Shaping a nanobody against human TLR5

The binder covers a patch of helices and loops, with a little strand, on human Toll-like receptor 5 (TLR5), the innate immune sensor of bacterial flagellin. This surface mixes charged side chains with aromatic and aliphatic ones.

Target sequence: YKYDAYLCFSSKDFTWVQNALLKHLDTQYSDQNRFNLCFEERDFVPGENRIANIQDAIWNSRKIVCLVSRHFLRDGWCLEAFSYAQGRCLSDLNSALIMVVVGSLSQYQLMKHQSIRGFVQKQQYLRWPEDLQDVGWFLHKLSQQI

Starting nanobody: EVQLVESGGGLVQPGGSLRLSCAASGFTFSDYAMGWFRQAPGQEREFVALISWSGGSTDYSDSAKGRFTISRDNAKNTVYLQMNSLKPEDTGVYFCAAVEYIYTSPSDYDYWGQGTQVTVSS

Modelled complex:
Amino acid sequence: YKYDAYLCFSSKDFTWVQNALLKHLDTQYSDQNRFNLCFEERDFVPGENRIANIQDAIWNSRKIVCLVSRHFLRDGWCLEAFSYAQGRCLSDLNSALIMVVVGSLSQYQLMKHQSIRGFVQKQQYLRWPEDLQDVGWFLHKLSQQI
Amino acid sequence: EVQLVESGGGLVQPGGSLRLSCAASGFTFSDYAMGWFRQAPGQEREFVALISWSGGSTDYSDSAKGRFTISRDNAKNTVYLQMNSLKPEDTGVYFCAAVEYIYTSPSDYDYWGQGTQVTVSS
Repeated sequence: YKYDAYLCFSSKDFTWVQNALLKHLDTQYSDQNRFNLCFEERDFVPGENRIANIQDAIWNSRKIVCLVSRHFLRDGWCLEAFSYAQGRCLSDLNSALIMVVVGSLSQYQLMKHQSIRGFVQKQQYLRWPEDLQDVGWFLHKLSQQI
Repeated sequence: EVQLVESGGGLVQPGGSLRLSCAASGFTFSDYAMGWFRQAPGQEREFVALISWSGGSTDYSDSAKGRFTISRDNAKNTVYLQMNSLKPEDTGVYFCAAVEYIYTSPSDYDYWGQGTQVTVSS
């Protein structure tokens, strides 16, 4: 694989993703970080079809990390990427799709969205902590799953 | 339109107390974590306190721990900062800010108030 993980997130979340995740996980942000990550704002080919870039990112990445926020759930491209990545994962025995819930989304609110419902019912997701003291532990858990 | 309006700042002697308030409008307040930041002249804004959208979790800077208490009233769309045992080092402009996700970086915050001046001097 070209990338350890593709980070799929709404562009409205980019500043948070950069500060909370990329600076701690991505090798291009620091040579002490562990992962070669892919994300739209840096790695997508300008002028190419957005769906083609998403599909290429999913196929070229060992893991797919979907950062499911309110903005993610309102973005048809993000939901399409989740469904496409899910189709890749259903054909094999490993879990390549990692779902991370971000923000004040309850399980009831998440269950309203058909694309993610299977993951939500099985509680197959990580949650960005509500307590700042748990962020270090979260990053460790996410790193173990990648 | 989103507005965050701080109040309750002023001049206070060392050891005194102030209570800051921040009234929010134009967004769903209960979906947002709320923070207080402060800025002394010639310095960057620094994190002071953070409260989660439910009020169930709070965090403080090292300088604020034990002296400051953040709270919120989701029915009134208001966040508060109770500041006790104030020191001259606490002098600065205090800003209320809103963010959907818990983190301390100022660049993560979506909305900011204009600030209220707190001056601690004898």

Numbering runs sequentially along each chain and follows no antibody scheme. The target patch includes W16 and N19, R70 and H71, V102 to S104, and W128 to Q133. All structures and outcomes here are computed predictions about the interface, not measurements. Each design mutates the best one so far, called the incumbent.

1. Binder W53 lies against target G103, S104 and E130. In CDR3, E100 hydrogen-bonds to target H71, Y101 to target D13 and S69, and S105 grazes target N19. Suppose W53H, E100S, Y101T and S105L were present: would the binder be poorer? Result: Yes, it is predicted to be far poorer. No reliable binding position emerges. Shrinking two aromatic contact residues is a plausible cause, though no mutation is isolated.

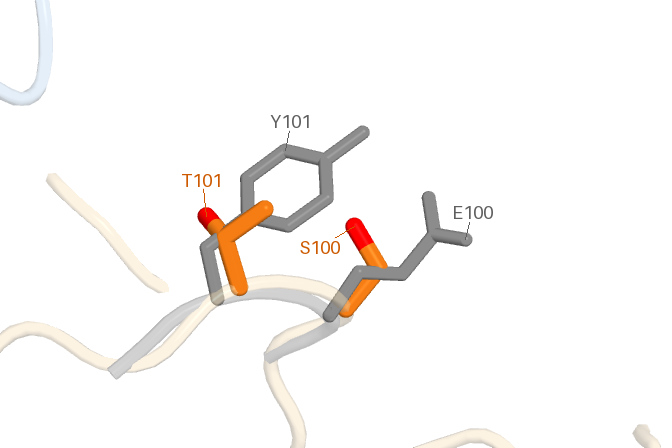
Y101T and E100S, with the old binder laid onto the new pose, old side chains gray and new ones orange; target residues, blue in close-ups, are too distant to draw here. Only one of the repeated predictions is pictured each time, with dashes for its possible hydrogen bonds; a bond that most other predictions lack is treated as absent in the text.

2. In CDR3, T104 rests on target L132, P106 has no lasting contact, and S107 and D108 hydrogen-bond to target N19. Are T104P, P106S, S107G and D108T likely to hurt the interaction? Result: No, they are predicted to help, and this becomes the incumbent. T108 meets target W16 and N19, while P104 and binder L50 touch target L132. The hydrogen bonds to N19 disappear, so they seem dispensable.

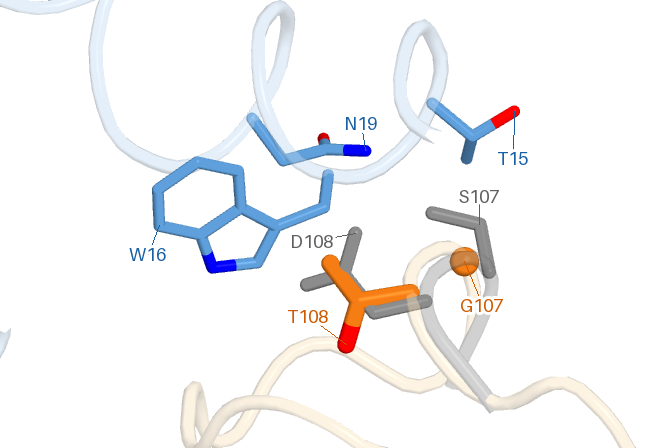
D108T and S107G beside target T15, W16 and N19.

3. Binder D59 in CDR2 sits near the similarly charged target D131, and both it and P104 touch target L132. Do D59K and P104D improve recognition? Result: Yes, predicted recognition improves, and both carry forward. The like-charge pairing goes and binder Y103 reaches target W16, while the new residues only graze L132. Which change matters is unclear.

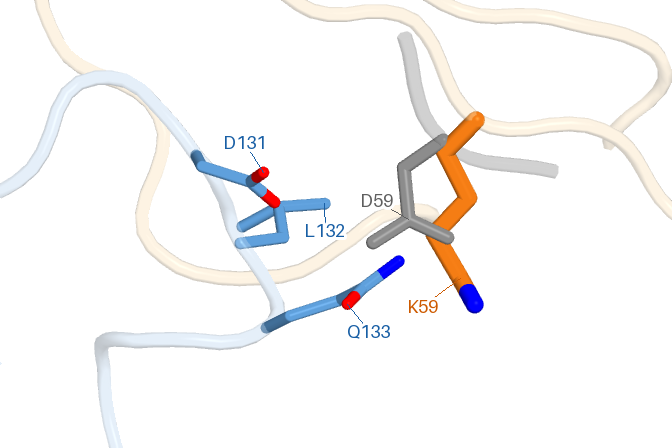
D59K beside target D131, L132 and Q133.

4. Binder A33 in CDR1 has no lasting contact, and K59 skims target L132. True or false: A33T with K59D strengthens binding? Result: True, predicted binding improves, giving a new incumbent. Neither new residue holds a contact; binder Y101 regains its fit against target S69, and L50 leaves target L132. These shifts hardly explain the gain, but position 59 apparently needs no positive charge.

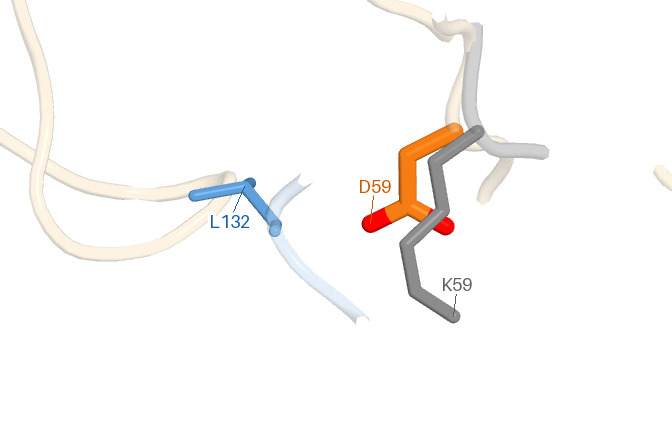
K59D beside target L132.

5. Binder T33 has no stable partner, while I102 touches target L132 and hydrogen-bonds through its backbone to target W128. Suppose T33A and I102R were present: would the binder be poorer? Result: Yes, it is predicted to be poorer, and the incumbent stays. R102 keeps those contacts, but binder S57 loses a hydrogen bond to target D131, and E100 a salt bridge to target R70. A charge may sit badly beside nonpolar L132, although T33A could contribute.

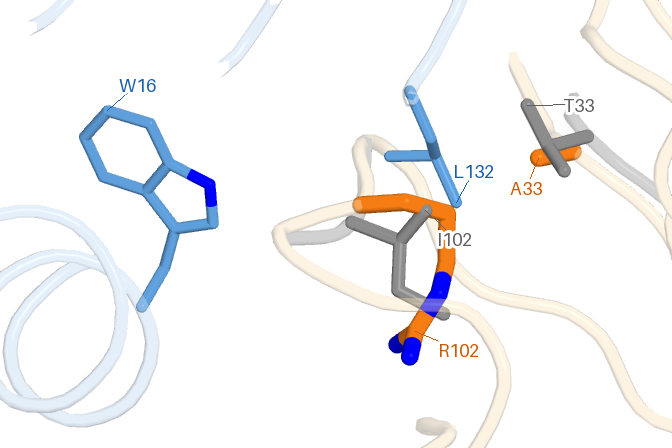
I102R and T33A with target W16 and L132.

6. Binder Y103 lies across target W16, N19 and A20, while T33 holds no contact. Are T33A and Y103L likely to hurt the interaction? Result: Yes, they are predicted to hurt it greatly, and are dropped. L103 keeps W16 and A20 but misses N19. Binder E100 loses its salt bridge to target R70 and approaches acidic target D13. The tyrosine may help position the whole loop.

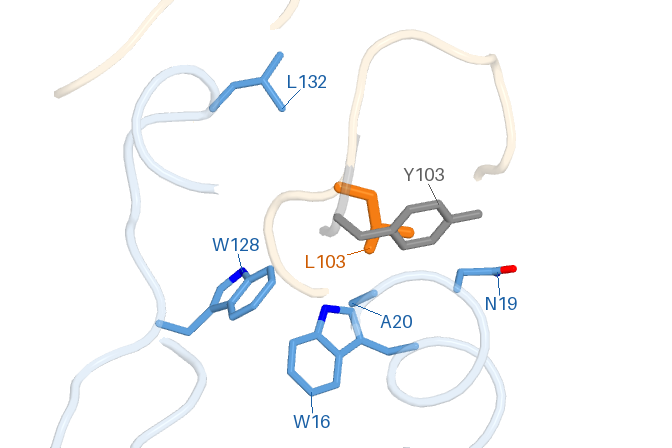
Y103L with target W16, N19, A20, W128 and L132.

7. Binder T33, V99 and G107 all lack consistent target contacts. Do T33R, V99I and G107E improve recognition? Result: No, predicted recognition worsens sharply, and the incumbent stands. The binder cannot be placed with confidence, so contacts offer no explanation. Added bulk or charge might disturb its loops.

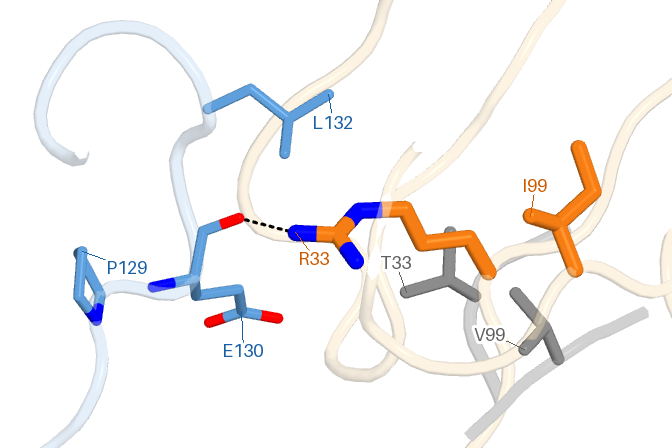
T33R and V99I with target P129, E130 and L132.

8. Binder W53 in CDR2 covers target G103, S104 and E130, while T33 has no regular partner. True or false: T33A with W53Y strengthens binding? Result: False; predicted binding is slightly weaker, and neither is kept. Y53 retains S104 and E130 but misses G103, and binder Y101 loosens against target D13 and S69. Tyrosine seems a near substitute for tryptophan. The mild loss also suggests that T33A alone does not explain design 6.

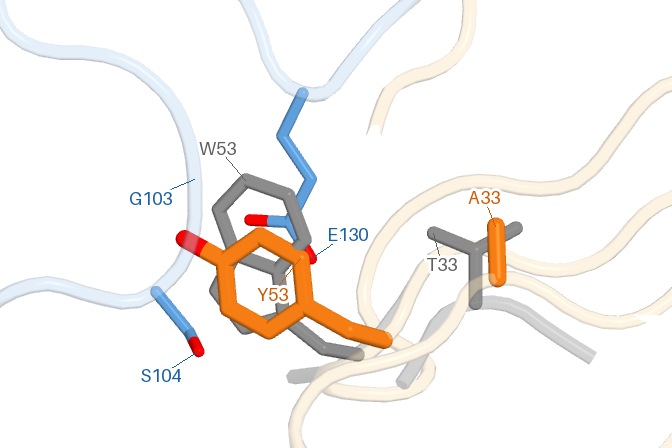
W53Y and T33A with target G103, S104 and E130.

9. Binder T33 and S106 hold no contacts, S105 brushes target L132, and T108 brushes target T15. Suppose T33Y, S105A, S106T and T108L were present: would the binder be poorer? Result: No, it is predicted to be better, and becomes the incumbent. Y33 lies against target E130 and hydrogen-bonds to its backbone, while L108 settles on T15. Tyrosine's reach and hydroxyl plausibly help, but the four mutations share the credit.

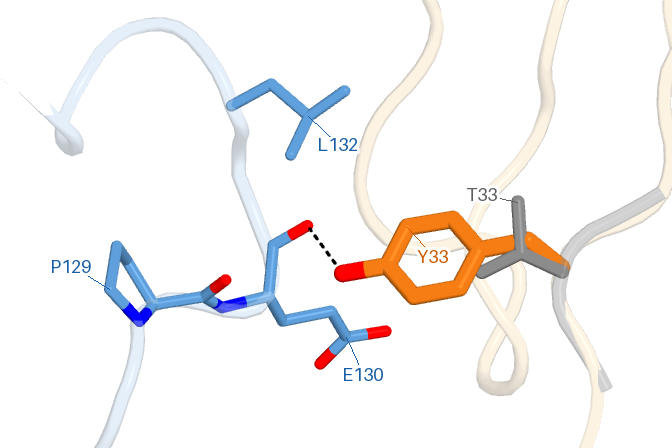
T33Y beside target P129, E130 and L132.

10. Binder D31 forms a salt bridge with target R70 and a hydrogen bond with target S104. W53 covers target G103, S104 and E130, while S54 and S57 hydrogen-bond to target E130 and D131, respectively. Are D31R, W53N, S54N and S57Y likely to hurt the interaction? Result: Yes, the predicted harm is large, and all are discarded. Y57 spreads over target D131 to Q133 and N53 bonds to target S104, but R31 faces the positive R70, and the CDR2 hydrogen bonds to E130 and D131 vanish. Repulsion and lost bonds probably outweigh the new contacts.

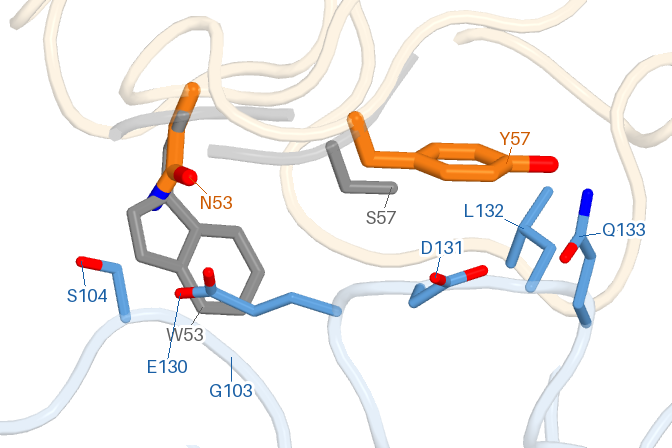
S57Y and W53N with target G103, S104 and E130 to Q133.

11. Binder E100 pairs with target R70. Y101 hydrogen-bonds to target D13 amid W16, S69, V102 and G103, and binder Y103 touches target N19 and A20. Do E100W, Y101F and Y103M improve recognition? Result: No, predicted recognition is far worse, and the incumbent remains. W100 and F101 both meet target W16 and V102, and M103 meets target A20 and V135. The salt bridge, the D13 bond and binder I102's backbone bond to target W128 are lost. Nonpolar contact here seems a poor replacement for that polar network.

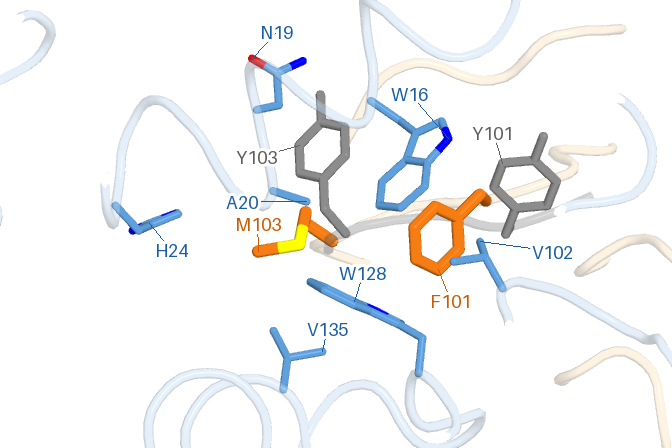
Y101F and Y103M with target W16, N19, A20, H24, V102, W128 and V135.

12. Binder D104 skims target L132, and L108 rests on target T15. True or false: D104E with L108E strengthens binding? Result: False; predicted binding is essentially unchanged, and neither is adopted. E104 still skims L132 and E108 only brushes T15, suggesting that the leucine contact adds little.

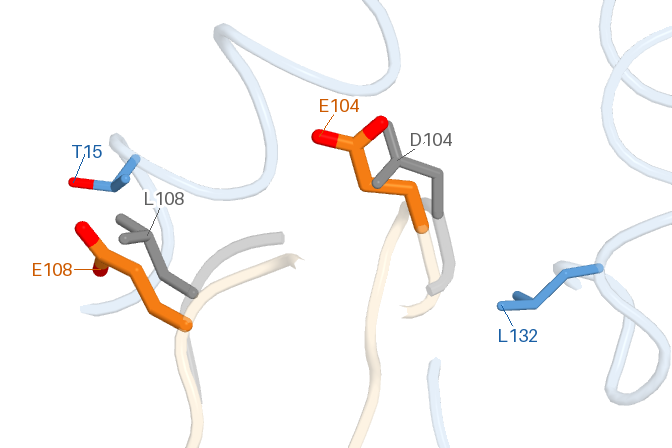
L108E and D104E with target T15 and L132.

13. Binder G35 and G107 lack lasting contacts, while L108 touches target T15. Suppose G35A, G107Q and L108E were present: would the binder be poorer? Result: No, it is predicted to be about as good, and the incumbent stays. None of the new residues engages the target. Binder Y101 trades its bond to target D13 for one to the backbone of target R70, and the I102 backbone bonds to target W16. Gains and losses may cancel.

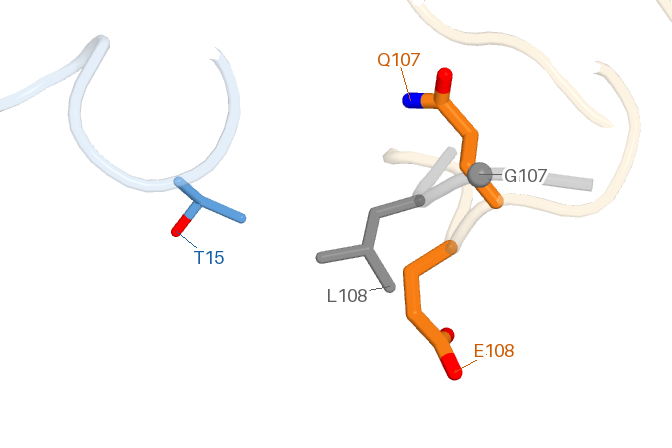
L108E and G107Q with target T15.

14. Binder D59 grazes target L132 and Q133, I102 contacts target W128 and L132, L108 touches target T15, and T106 and G107 have no stable partners. Are D59L, I102M, T106E, G107Q and L108E likely to hurt the interaction? Result: No, they are predicted to help, giving a new incumbent. M102 rests on L132 and bonds through its backbone to target W16 and W128, L59 brushes L132, and binder Y101 bonds to the backbone of target R70. Design 13 shows similar bonds without a gain, so the contacts leave this improvement unexplained.

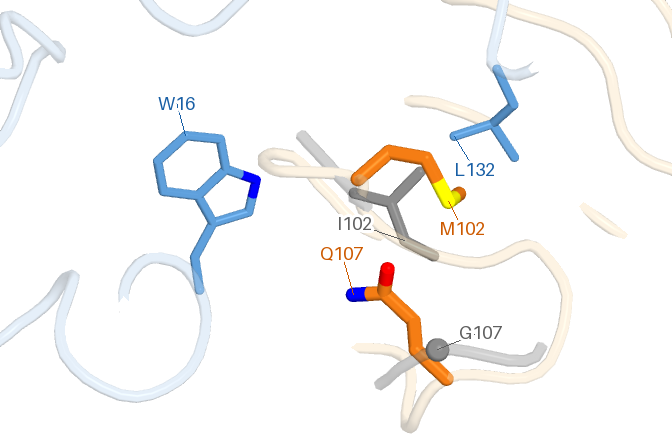
I102M and G107Q with target W16 and L132.

15. Binder M102 touches target L132 and makes backbone bonds to target W16 and W128, while E108 holds no contact. Do M102I and E108R improve recognition? Result: No; predicted recognition is about the same, and the incumbent is retained. I102 keeps the same contacts and R108 finds none. Either nonpolar residue seems to serve at 102, and charge at 108 appears unimportant.

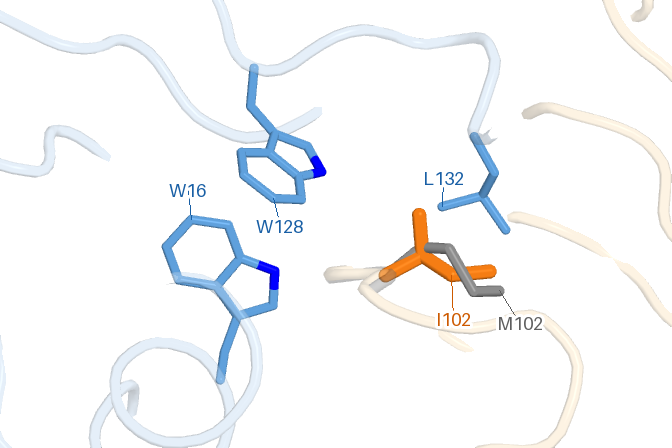
M102I beside target W16, W128 and L132.

The best overall is design 14, predicted to bind far better than the start, with a confidently modelled interface. Its net mutations are A33Y, D59L, I102M, T104D, S105A, P106E, S107Q and D108E.

Final sequence: EVQLVESGGGLVQPGGSLRLSCAASGFTFSDYYMGWFRQAPGQEREFVALISWSGGSTLYSDSAKGRFTISRDNAKNTVYLQMNSLKPEDTGVYFCAAVEYMYDAEQEYDYWGQGTQVTVSS

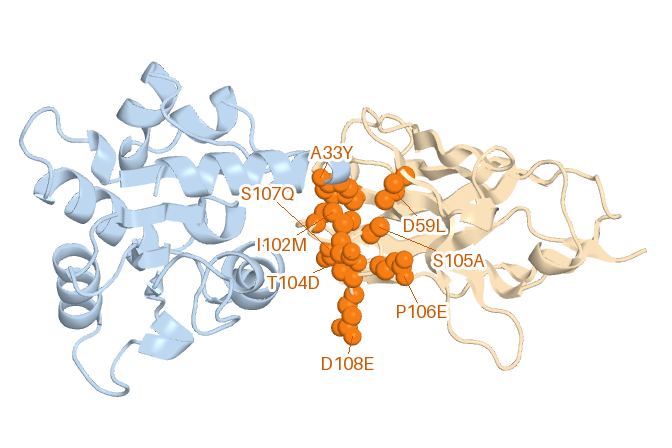
The whole final complex, with the target pale blue, the binder pale orange and side chains that differ from the start as orange spheres.

The predictions favor acidic residues at binder positions 31 and 100 to pair with target R70, and serines at 52, 54 and 57 to hydrogen-bond with target E130 and D131. Around these they favor aromatics: binder Y33 and W53 against target E130, and binder Y101 and Y103 around target W16. Binder position 102 suits methionine or isoleucine beside target L132, with its backbone free to bond to target W16 and W128. Binder positions 59 and 104 to 108 accept varied side chains.

The predictions disfavor positive charge at binder 31, 33 or 102, replacing the CDR2 serines, and trading the central aromatics or E100 for residues that lose their fit or polar bonds. Each of these warnings rests on mutations made in groups.